The target is a bacterial AtuA-like ferredoxin-fold domain-containing protein.

Target sequence: MRVMLHEVAHCRAGDKGDTSILSLFPFDDRHFADLEREVTTERVREHLAGQVRGEVVRYVLPKLCALQFRCRQALDGGVTTSLALDTHGKGMSSRLLAMEIELSG

Starting nanobody, numbered sequentially along the chain: EVQVVESGGGLVQPGGSLRLSCAASGFTGDFSQTFIGWYRQAPGNQHERVAIIVSDGSTFYPDSVKGRFTISRDNAKNTGYLQMNSLKSEDTAVYYCATVDWIDEEYYEEYWGQGTQVTVSS

Every structure and every effect on binding described here comes from computation, not experiment.

E110T against the starting design: predicted binding favors the start by a wide margin. In the binder's CDR3, E110 lies along target L61, P62 and K63 and hydrogen-bonds to the K63 backbone. With threonine, the complex cannot be modelled reliably. The shorter side chain may simply fail to reach that loop, and the glutamate stays.

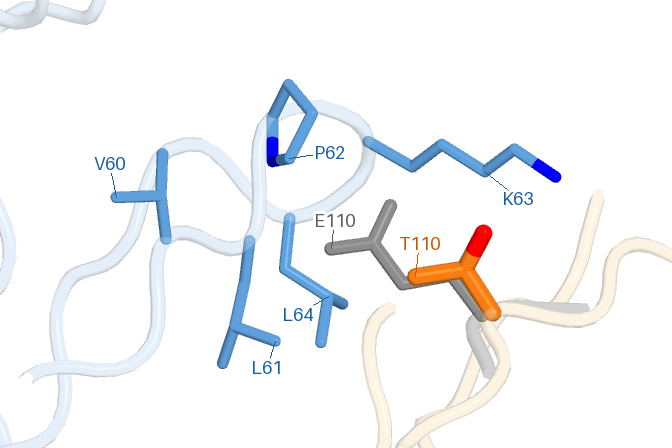
E110T laid onto the earlier design's pose beside target V60 to L64, with the old side chain gray, the new one orange and target residues blue. Dashes in these pictures mark polar contacts in a single prediction; some don't hold up in repeat predictions, and the text doesn't count them.

Introduced into CDR1, Q33L leaves the predicted affinity about the same. The glutamine has no consistent partner, and leucine only grazes target K16, presumably burying too little surface to matter. The substitution is not kept.

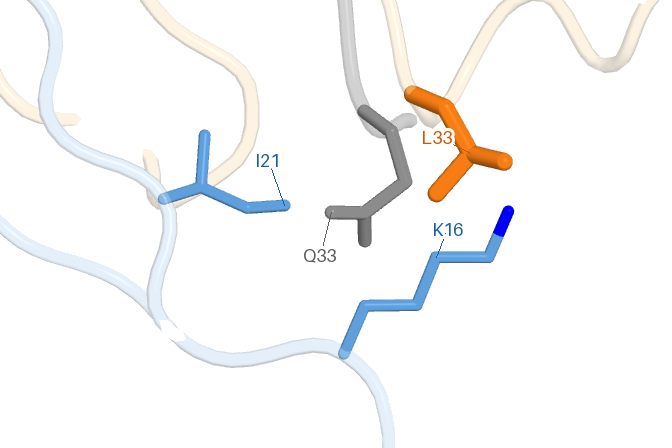
Q33L with target K16 and I21.

F60Y, in CDR2, seems not to matter for modelled binding. Either ring rests against target H10 and F25, and the added hydroxyl finds no hydrogen-bond partner on the target. The start remains the best design so far.

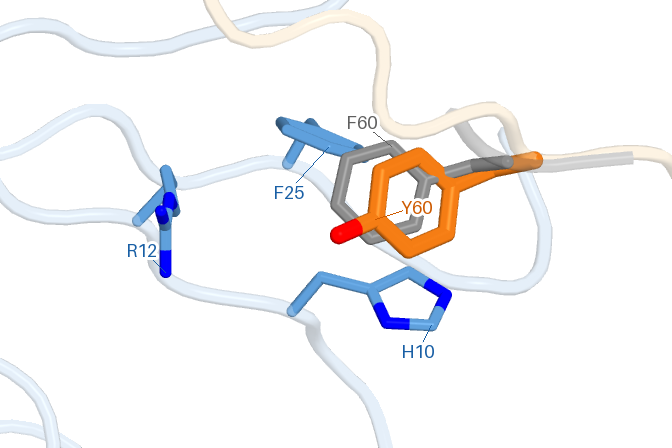
F60Y with target H10, R12 and F25.

Set against the best design so far, F35I has the advantage in predicted binding and is carried forward. The CDR1 phenylalanine touches target S23, F25, L61, L64 and A66, whereas isoleucine keeps only L64. Elsewhere, binder F60 reaches target R12, binder A98 meets target L64, and binder E110 bonds to the L64 backbone, although framework Y39 loses its hydrogen bonds to that loop. A less bulky hydrophobic residue may let its neighbors settle more favorably, even as it touches less itself.

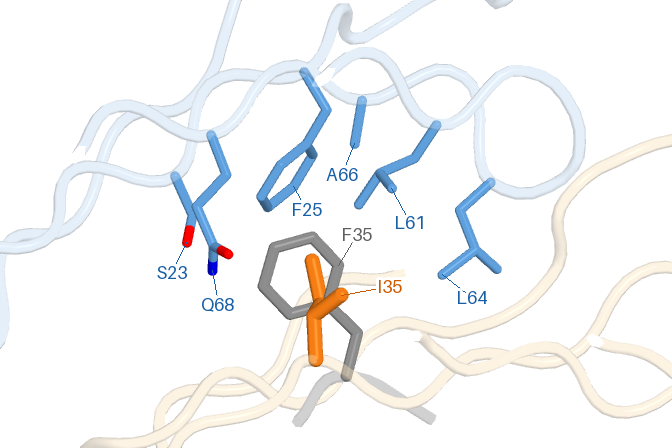
F35I with target S23, F25, L61, L64 and A66.

Adding G37F lowers the predicted affinity. This CDR1 glycine only brushes target L64, while phenylalanine presses against both F25 and L64. In exchange, binder F60 loses target R12 and F25, and binder A98 loses target L64. The ring seems to gain its contacts by displacing others, so glycine is retained.

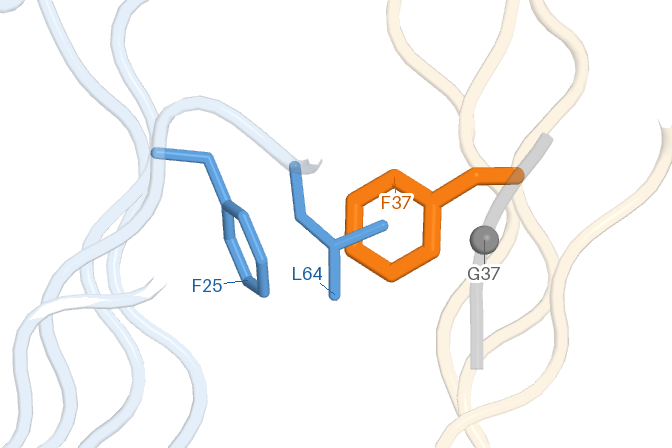
G37F with target F25 and L64.

G37Y appears to hurt computed binding badly and is also dropped. Where glycine sits lightly against target L64, tyrosine yields no trustworthy arrangement from which to read contacts. Taken with the phenylalanine design, this suggests there is too little room here for an aromatic ring.

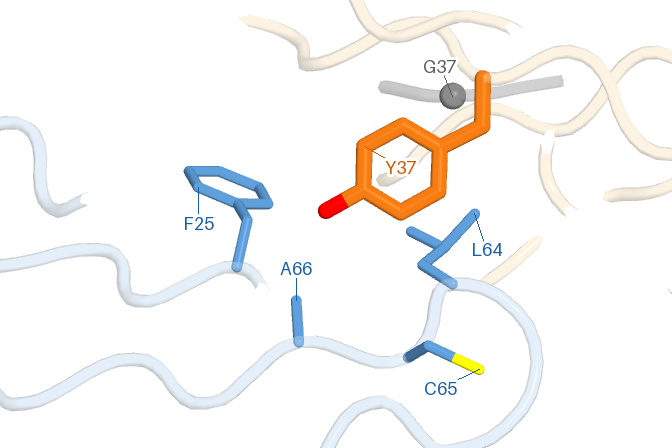
G37Y with target F25, L64, C65 and A66.

W102F versus the best design so far is a predicted tie. The CDR3 tryptophan leans on target Y59 and Q68; phenylalanine keeps both and adds R70, while binder Y108 picks up contact with target V60. A single aromatic ring apparently covers this patch of strand adequately, but with no clear gain, tryptophan stays.

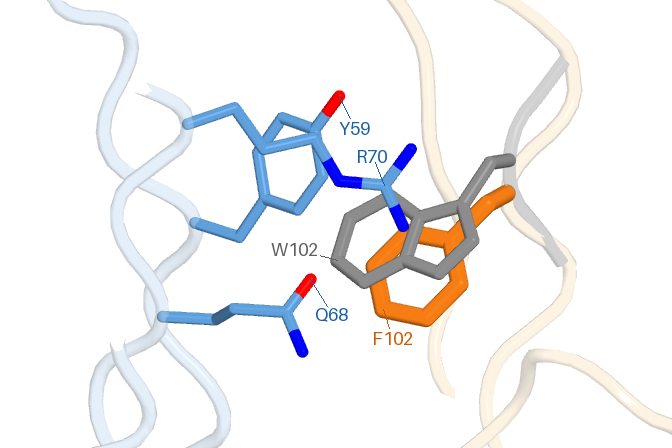
W102F with target Y59, Q68 and R70.

With V54T in CDR2, the expected affinity is conserved. Valine contacts target F25, and the similarly shaped threonine holds that contact while also reaching R12. The site seems to tolerate a hydroxyl in place of a methyl without rewarding it, and valine is kept.

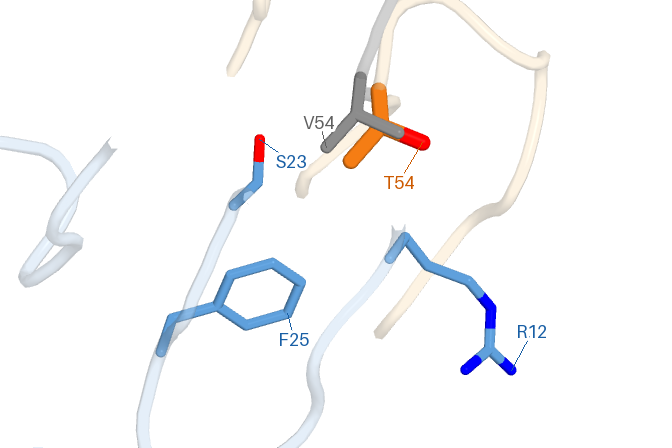
V54T with target R12, S23 and F25.

F60L seems to help predicted binding, and it joins F35I in the best design so far. Leucine touches the same target residues as phenylalanine, H10, R12 and F25, so its own contacts do not explain the gain. Farther off, binder I35 now meets target F25, and binder Y39 recovers its contact and backbone hydrogen bond with target L64 while letting go of K63. Binder R49 also gives up a backbone hydrogen bond to target D29. Perhaps leucine lets the surfaces seat better than either aromatic ring does.

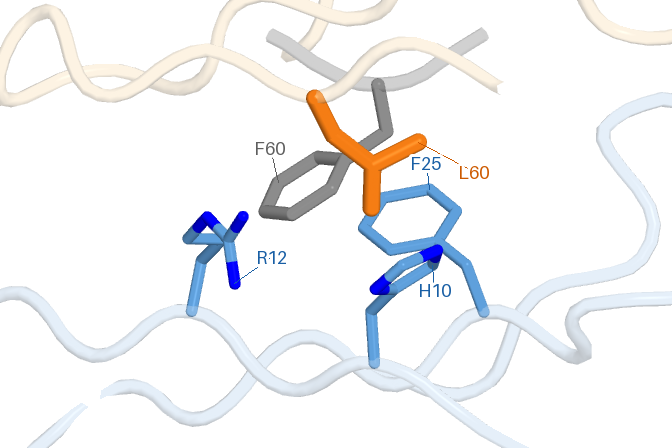
F60L with target H10, R12 and F25.

Between V100K and the best design so far, predicted binding strongly favors the latter. The CDR3 valine nestles against target L61 and L64. Lysine keeps L61 and hydrogen-bonds to target Q68, but the binder shifts, and both this residue and binder Y39 lose target L64. A long, charged side chain is probably a poor match for these leucines, whatever its tip can reach.

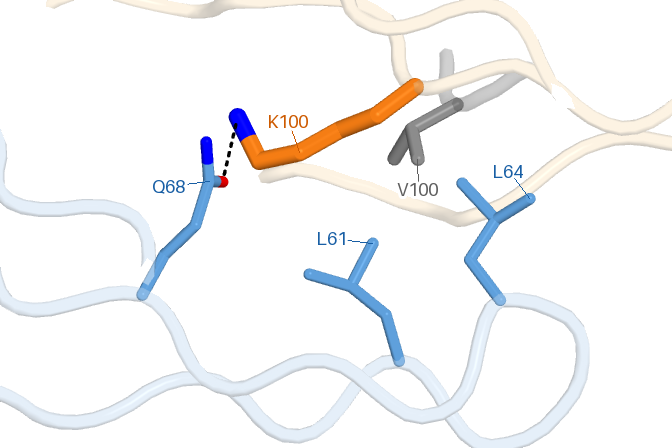
V100K with target L61, L64 and Q68.

Placed at the same position, V100L sharply reduces the modelled affinity. Leucine retains target L61 but not L64, and again the binder shifts and its Y39 comes away from that loop residue. Since leucine is as nonpolar as valine, the lysine's charge is unlikely to be the whole story; size or shape seems to count too.

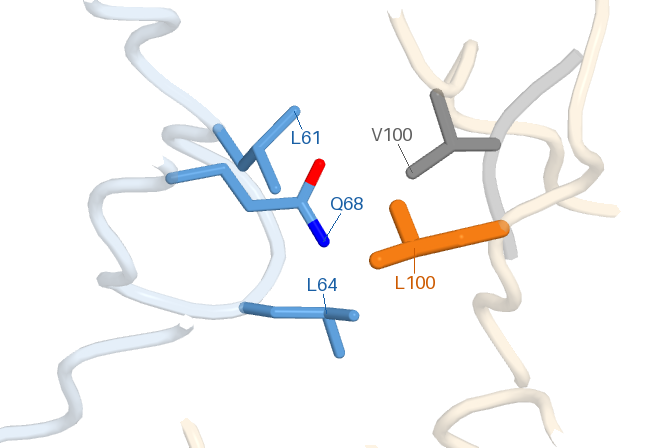
V100L with target L61, L64 and Q68.

V100Y looks very damaging to predicted binding. Tyrosine keeps both target leucines and hydrogen-bonds to Q68, and binder Q33 and W102 gain bonds to target R70 and Y59, respectively. Against that, binder R49, W102 and E110 lose their packing with target F25, Q68 and L64, in that order. These trades do not obviously explain so large a drop. All three replacements are bigger than valine and lack its beta branch, which suggests a closely fitted site, and valine stays.

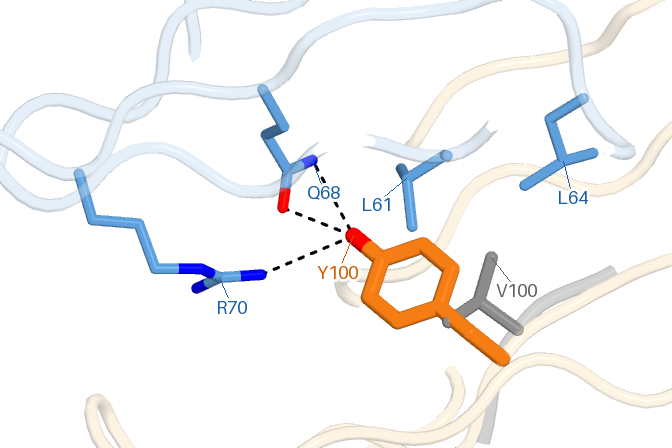
V100Y with target L61, L64, Q68 and R70.

D56S compared with the best design so far: the predicted advantage goes to the variant, which is carried forward with F35I/F60L. The CDR2 aspartate merely skims target A13 and G14, whereas serine hydrogen-bonds to the A13 backbone. A small hydroxyl can donate a hydrogen bond and costs less to desolvate than a carboxylate, which plausibly suits this stretch of main chain.

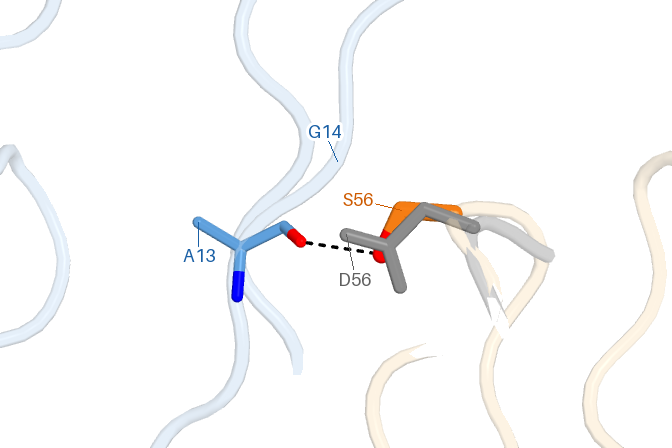
D56S with target A13 and G14.

Built into this design, I35A severely compromises the predicted affinity and is discarded. Isoleucine spans target F25 and L64; alanine scarcely reaches L64, and binder E110 no longer packs against that leucine either. With phenylalanine also ranking below isoleucine, the position appears to need intermediate hydrophobic bulk, enough to fill the space without crowding it.

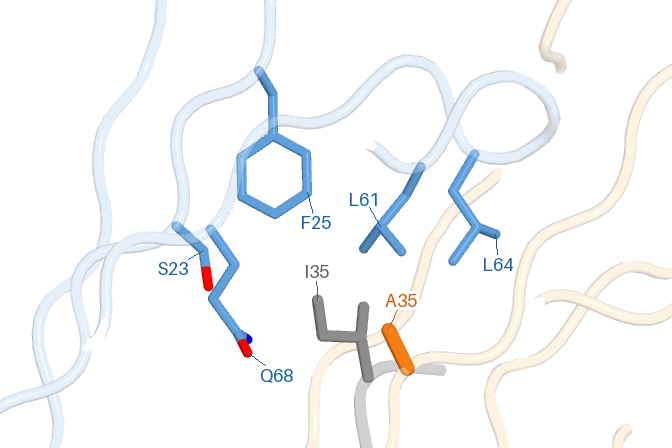
I35A with target S23, F25, L61 and L64.

E110Y seems to hurt computed binding greatly, so glutamate is retained. Tyrosine preserves the contacts with target L61, P62 and K63, and even the hydrogen bonds to the K63 and L64 backbone. However, it loses the packing against target L64, as do binder Y39 and V100. Given the threonine result, this loop may need glutamate's combination of reach and slenderness, and possibly its negative charge near target K63.

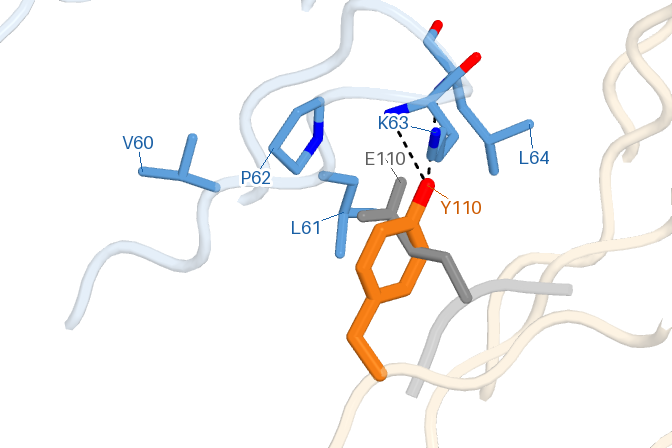
E110Y with target V60 to L64.

Weighed against the best design so far, W102L falls far behind in predicted binding. Tryptophan here covers target Y59, L61, Q68 and R70, while leucine reaches only Y59. Since phenylalanine ties in an earlier design, the requirement is probably a broad, flat ring rather than hydrophobicity alone.

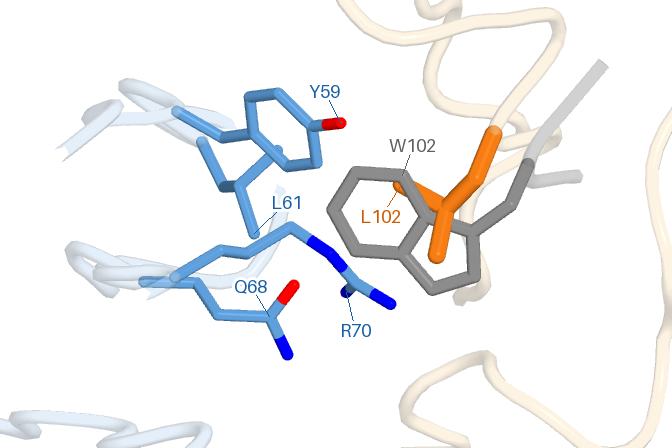
W102L with target Y59, L61, Q68 and R70.

The best design overall is F35I/D56S/F60L, whose predicted binding is far better than that of the start and whose interface is modelled with confidence.

Its sequence: EVQVVESGGGLVQPGGSLRLSCAASGFTGDFSQTIIGWYRQAPGNQHERVAIIVSSGSTLYPDSVKGRFTISRDNAKNTGYLQMNSLKSEDTAVYYCATVDWIDEEYYEEYWGQGTQVTVSS

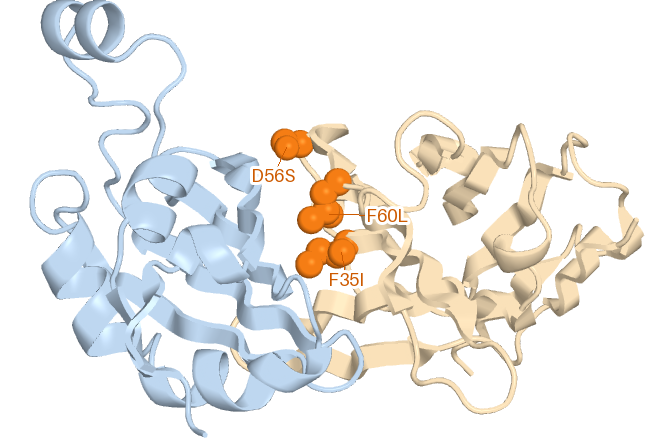
The whole final complex, with the target pale blue, the binder pale orange and the F35I/D56S/F60L side chains as orange spheres.

The predictions favor a binder that fits closely around target F25, L61 and L64 with modestly sized hydrophobic side chains. On the binder, that means isoleucine at 35 and valine at 100, with glycine left at 37 and leucine at 60 against target H10, R12 and F25. Binder position 102 is best aromatic, either tryptophan or phenylalanine, lying over target Y59 and Q68.

Around this core, the models favor polar groups that meet the target's backbone: binder E110 at target K63 and L64, and binder S56 at target A13. Binder Y39, R49, Y108 and W112 also bond to target backbone, and binder R49 and E105 form salt bridges with target D29 and R72, respectively, although no design tests these positions.

Binder Q33L and V54T make little predicted difference. The changes to avoid are aromatic rings at 37, larger residues at 100, alanine at 35, leucine at 102, and threonine or tyrosine at 110. Many of these loosen the binder's existing hold on target L64, and in these models a new contact won with extra bulk does not make up for the fit it disturbs.